User: Here is a 90-residue minibinder for a putative pre-16S rRNA nuclease from a Gammaproteobacteria bacterium.

Target: MSAPAPRTVLAFDYGLRRIGVAVGNTLTGTAEPLLTLAAQDGEPDWPALSRCISQWQPAVVVVGVPYNEGGKSDRLALAAQGFAARLGERYSFEVHLVDERLSSRAAESDLRERRQSGAKTRRVRRGEVDREAARLLLLQWLRAAPAGRPG

Starting binder: MKVFEVIEIKPGLVIYEEGGRIIIQKTSNFLDKLEKELENSDDLEAWREIFRALNKLMRYYQLFIGEDSEDYKRIVELFKEAAEKIKEAQ

How does it sit?

Model: These structures and binding effects are computed, not measured, and may be mistaken. The binder's third helix lies across the target's strands and nearby loops. Binder R48 forms a salt bridge with target E32, N55 hydrogen-bonds to target T8, N25 and the G24 backbone, and R59 to the target's Q57 backbone. From the fourth helix, binder F79, K80 and A83 cover target N25, L27 and T28.

User: What happens with R48→S and R59→K in the binder?

Model: The mutant ranks lower, and its placement is uncertain. Serine cannot replace R48's salt bridge to target E32. Lysine keeps R59's charge but lacks its broad, flat tip, so may fit less well against target T8, Q57 and A59. Either could be responsible.

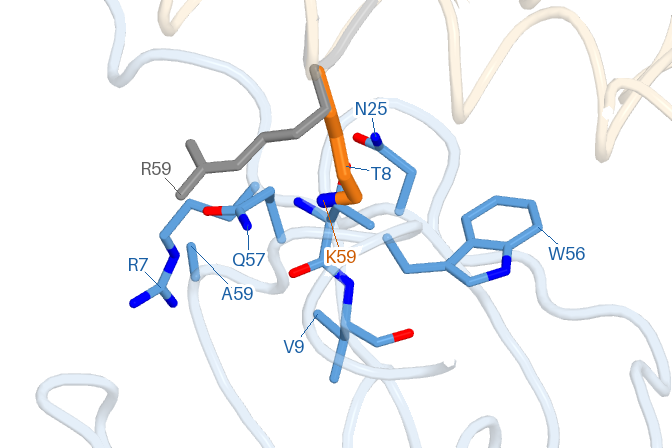
R59→K overlaid on the parent's pose near target T8, Q57 and A59, with the old side chain gray, the new orange and target residues blue. In every panel, a dashed line is a polar contact in that particular model; a bond that most other predictions lack is treated as absent in the text.

User: And Y16→K, R52→I and L54→A?

Model: Predicted binding is much stronger, and this becomes the parent sequence. Binder R52 lay against target V23 and W56 and hydrogen-bonded to the P33 backbone; isoleucine instead meets target L34 and W56. A compact hydrophobic group plausibly suits that patch. Binder positions 16 and 54 make no lasting target contact, but may share the credit.

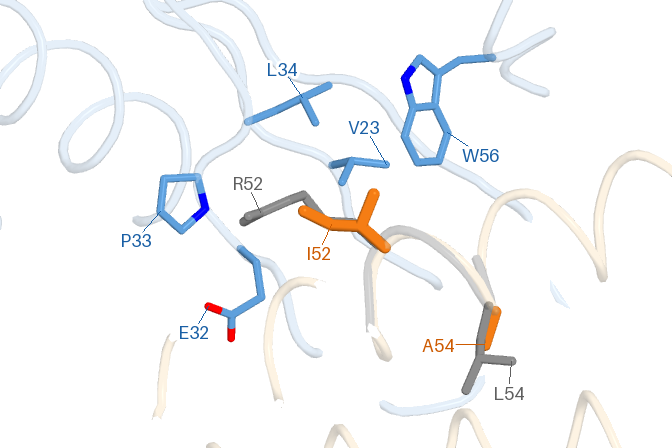
R52→I and L54→A, with target V23, L34 and W56.

User: What about V6→I, R48→V, F51→Q and Q62→E?

Model: This mutant ranks far lower, with no reliable pose. Binder V6 only grazes the target, but valine at 48 cannot pair with target E32, and glutamine replaces a ring resting on target T30, A31 and E32. Glutamate also cannot donate the hydrogen bond that binder Q62 gives the target's P6 backbone.

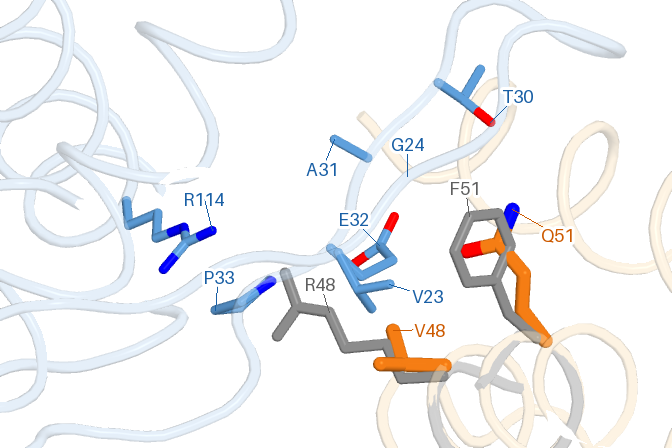
F51→Q and R48→V overlaid on the parent's pose near target T30, A31 and E32.

User: How do I50→A and I86→V fare?

Model: They are predicted to diminish binding. Binder V86 still touches target E32, as isoleucine did, and position 50 has no stable target contact either way. Nearby contacts shift, with binder I52 leaving target L34. Trimming two hydrophobic side chains may loosen the binder's own packing.

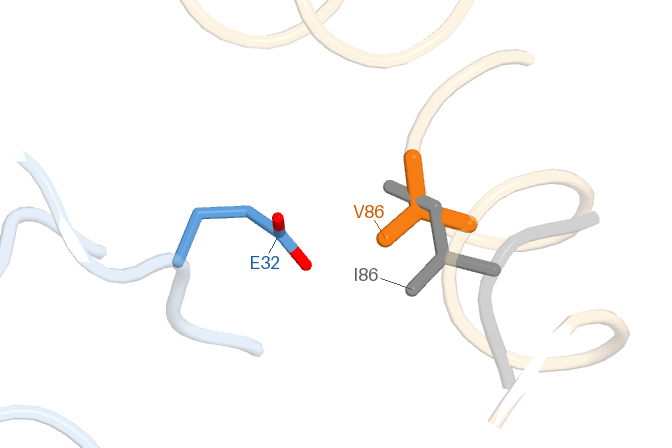
I86→V beside target E32.

User: Suppose we take R48→Y, F51→H, K56→H and Q62→G.

Model: Predicted binding is much weaker, and no dependable pose emerges. Tyrosine lacks the charge to pair with target E32, and the histidines alter side chains lying on the target's T30–E32 stretch and W56. Glycine removes the hydrogen bond to target P6 and may destabilize the helix.

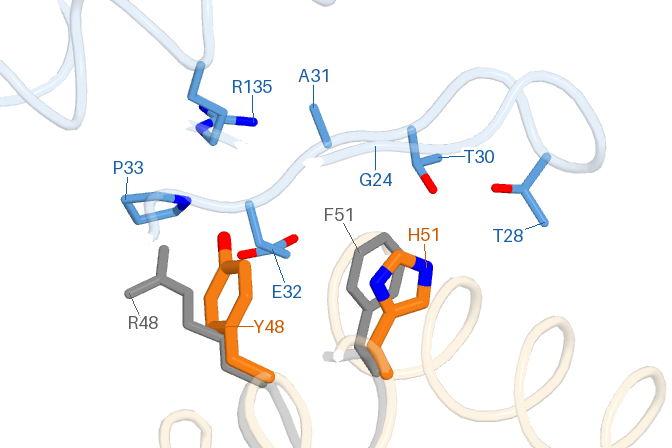
F51→H and R48→Y overlaid on the parent's pose near target T30, E32 and P33.

User: What do I52→F, M58→E, Y60→E and L63→M do?

Model: Together they rank far lower, leaving the binder's placement unclear. Phenylalanine may be too bulky where binder I52 meets target L34 and W56. The glutamates add charge at positions that only brush the target, and methionine replaces a leucine resting on target Q57. The effects cannot be separated.

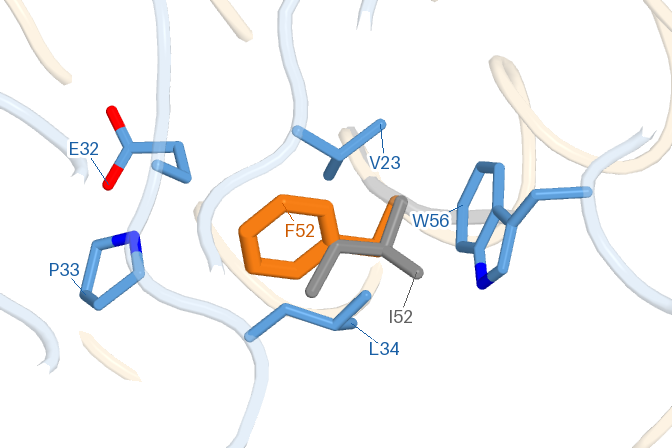
I52→F overlaid on the parent's pose near target L34 and W56.

User: And S28→V with E67→M?

Model: The pair is predicted to boost binding, and both changes enter the parent sequence. Binder E67 hardly reached target A5, whereas methionine settles against it. A flexible, nonpolar chain is a reasonable partner for alanine's methyl group, though binder V28, away from the interface, could also contribute.

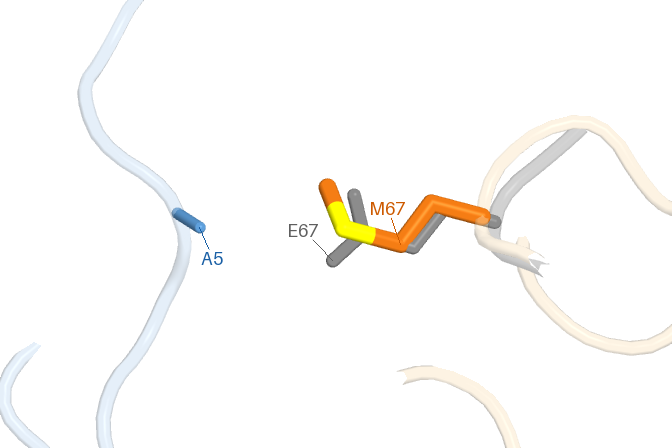
E67→M beside target A5.

User: What comes of I7→K, N55→T, K56→E and A83→V?

Model: The mutant ranks much lower and has no trustworthy pose. Threonine is probably too short to reproduce binder N55's hydrogen bonds to target T8, G24 and N25. The other changes add charge near target Q55, reverse the charge beside target W56 and add bulk against target T28, so the blame may be shared.

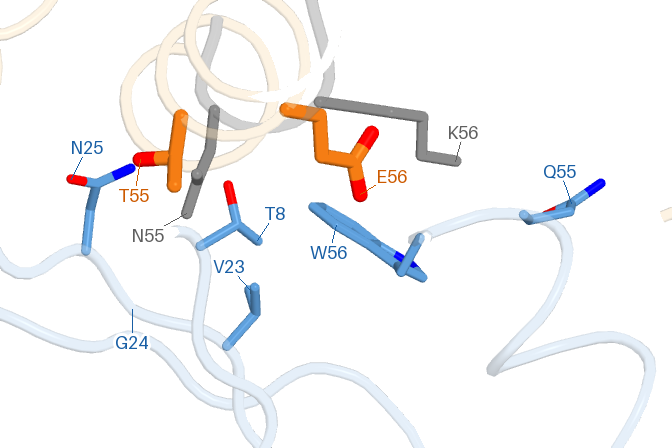
N55→T and K56→E overlaid on the parent's pose near target T8, N25 and W56.

User: How about F51→E, V76→A and F79→L?

Model: Predicted binding is far weaker. The binder adopts a different pose, in which none of these positions holds a target contact. Previously, binder F51 covered target T30, A31 and E32, F79 covered target N25, L27 and T28, and V76 grazed target L27. Losing so much hydrophobic surface at once may unseat it.

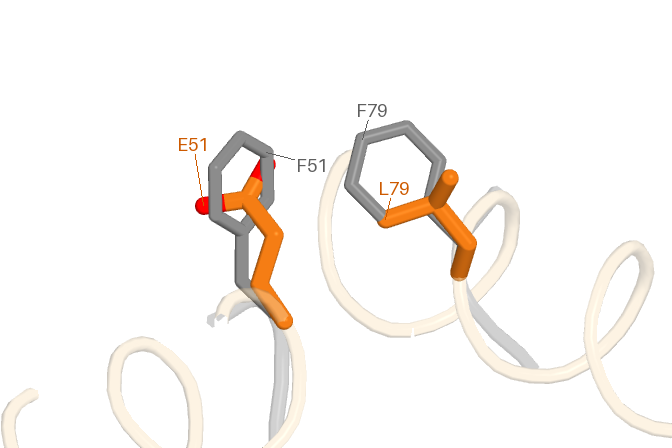
F51→E and F79→L, with the old binder overlaid on the new pose and no target residue close enough to draw.

User: And E8→G, I24→R, F51→E and F79→L?

Model: This mutant ranks higher and becomes the parent sequence. Binder E51 hydrogen-bonds to target T30 and touches E32, despite their like charges, while L79 keeps target N25 and T28 but loses L27. Binder F4 and P11 now reach target Q55, and I52 trades target L34 for E32.

The previous mutant also has E51 and L79, so their effect seems to depend on context. Keeping binder V76 may matter, as may G8 and R24, although neither of those two holds a target contact.

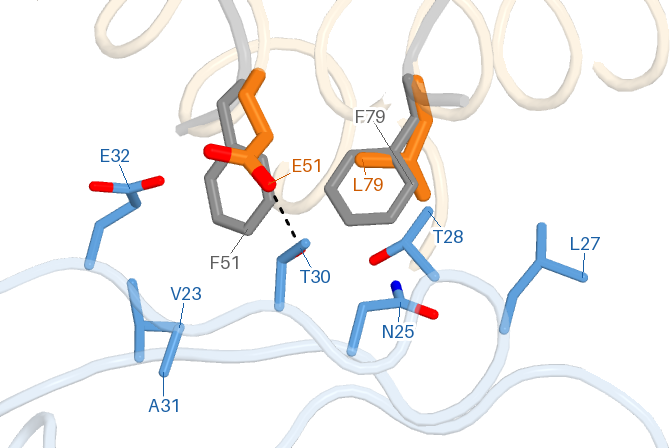
F51→E and F79→L, with target N25, T28, T30 and E32.

User: What about G19→N and F64→N?

Model: Predicted binding is about the same, so the parent sequence stays. Neither binder position engages the target before or after. Binder P11 slips off target Q55 at no apparent cost.

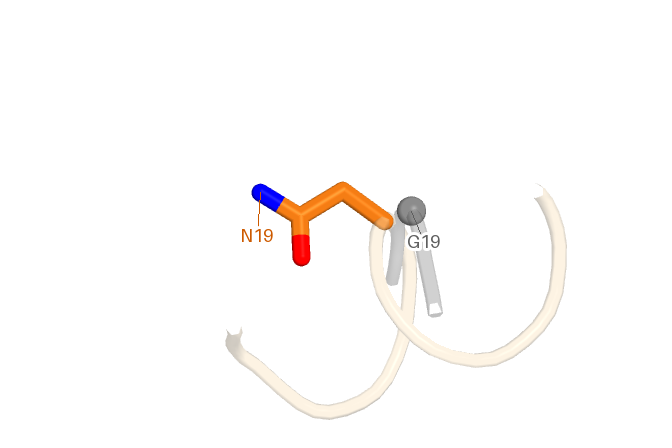
G19→N, with no target residue close enough to draw.

User: And I9→L with F64→N?

Model: The ranking is essentially unchanged, and neither change is kept. Both binder positions lie off the interface. This time binder F4 leaves target Q55, suggesting that these peripheral contacts are individually dispensable.

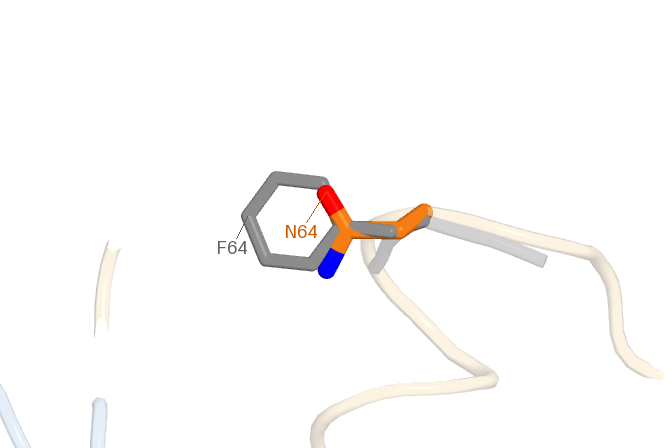
F64→N, with no target residue close enough to draw.

User: What is the effect of F4→L, P11→Q, R48→Y and R59→G?

Model: They are predicted to diminish binding sharply. Binder L4 and Q11 lose target Q55, and Y48 touches target E32 without a salt bridge. Glycine at 59 barely reaches target T8, giving up arginine's contacts with target Q57 and A59. Binder K87 also loses target T28 and T30. The two arginines are the likeliest cause, though neither is changed alone.

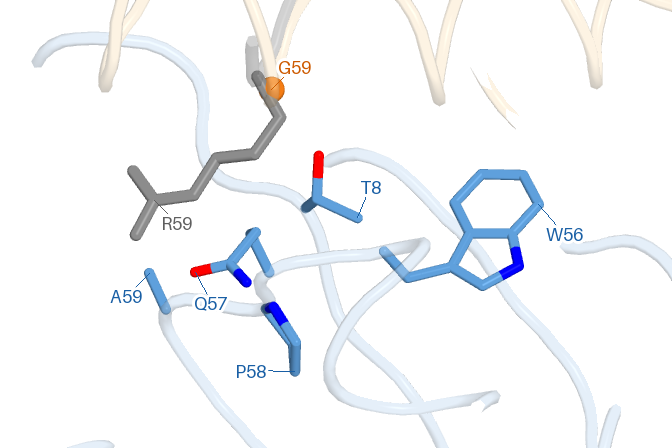
R59→G near target T8, Q57 and A59.

User: How does the binder fare with V28→D, I52→R, M67→E and L79→F?

Model: It ranks about level, and the parent sequence is retained. Binder R52 keeps target W56 but loses E32, E67 only skims target A5, F79 regains target L27, and D28 stays off the interface. At target Q55, hydrogen bonds from binder E5 and Y60 replace the F4 and P11 contacts. Gains may offset losses, but I52, M67 and L79 do not appear essential here.

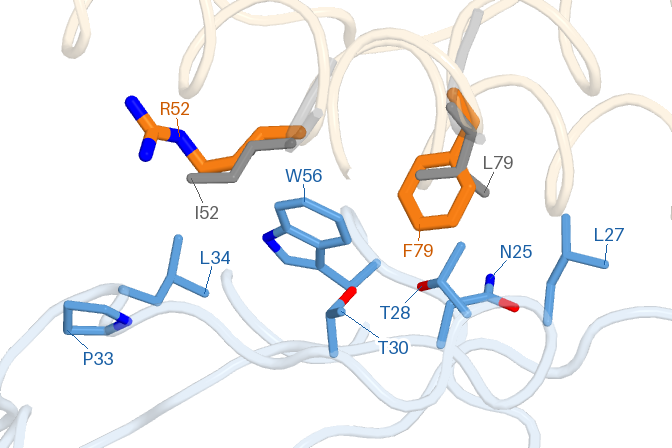
L79→F and I52→R, with target N25, L27, T28 and W56.

User: And R59→E with L63→Q?

Model: Predicted binding is much weaker, with no well-defined pose. Both original binder residues lie against target Q57. Glutamate is shorter than arginine and cannot donate its hydrogen bond to that backbone, while glutamine makes the neighboring contact more polar.

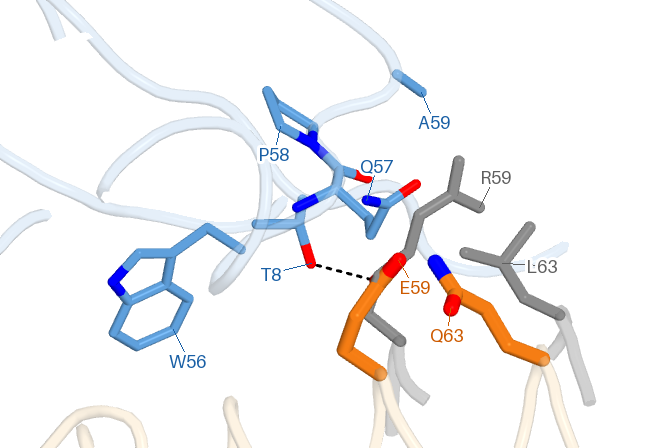
R59→E and L63→Q overlaid on the parent's pose near target T8, Q57 and A59.

User: Which design comes out best overall?

Model: The one carrying E8→G, Y16→K, I24→R, S28→V, F51→E, R52→I, L54→A, E67→M and F79→L. It ranks far above the start, and its interface is predicted with confidence.

Final binder: MKVFEVIGIKPGLVIKEEGGRIIRQKTVNFLDKLEKELENSDDLEAWREIEIAANKLMRYYQLFIGMDSEDYKRIVELLKEAAEKIKEAQ

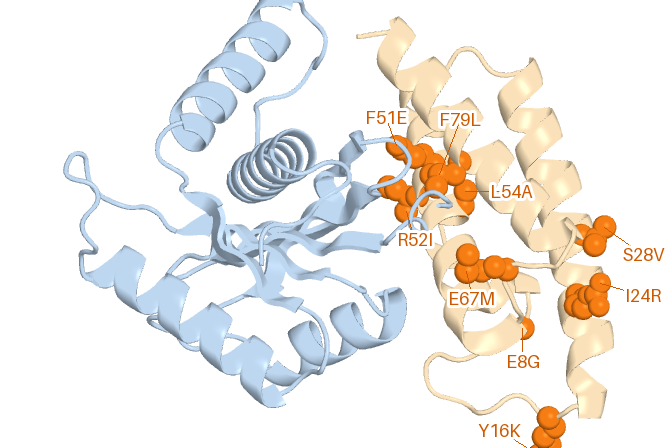
The final complex, with the target pale blue, the binder pale orange and side chains that differ from the start as orange spheres.

User: So what does this target want from a binder?

Model: The predictions favor a helix with well-placed polar groups: arginine at binder position 48 for target E32, asparagine at 55 for target T8, G24 and N25, arginine at 59 for the target's Q57 backbone, and glutamine at 62 for its P6 backbone. Every mutant altering one of these ranks lower, though always alongside other changes.

Around them, the predictions favor moderately sized nonpolar side chains: isoleucine at binder 52 against target W56, leucine at 63 against target Q57, methionine at 67 against target A5, and leucine or phenylalanine at 79 against target N25 and T28. Positions 52 and 67 have some latitude, and 51 accepts phenylalanine or, in some backgrounds, glutamate beside target T30.

They argue against removing either of the two key arginines, placing acids at binder 56, 58 or 59, or shrinking supporting hydrophobic residues such as I50 and V76, with the caveat that all this evidence comes from combined changes.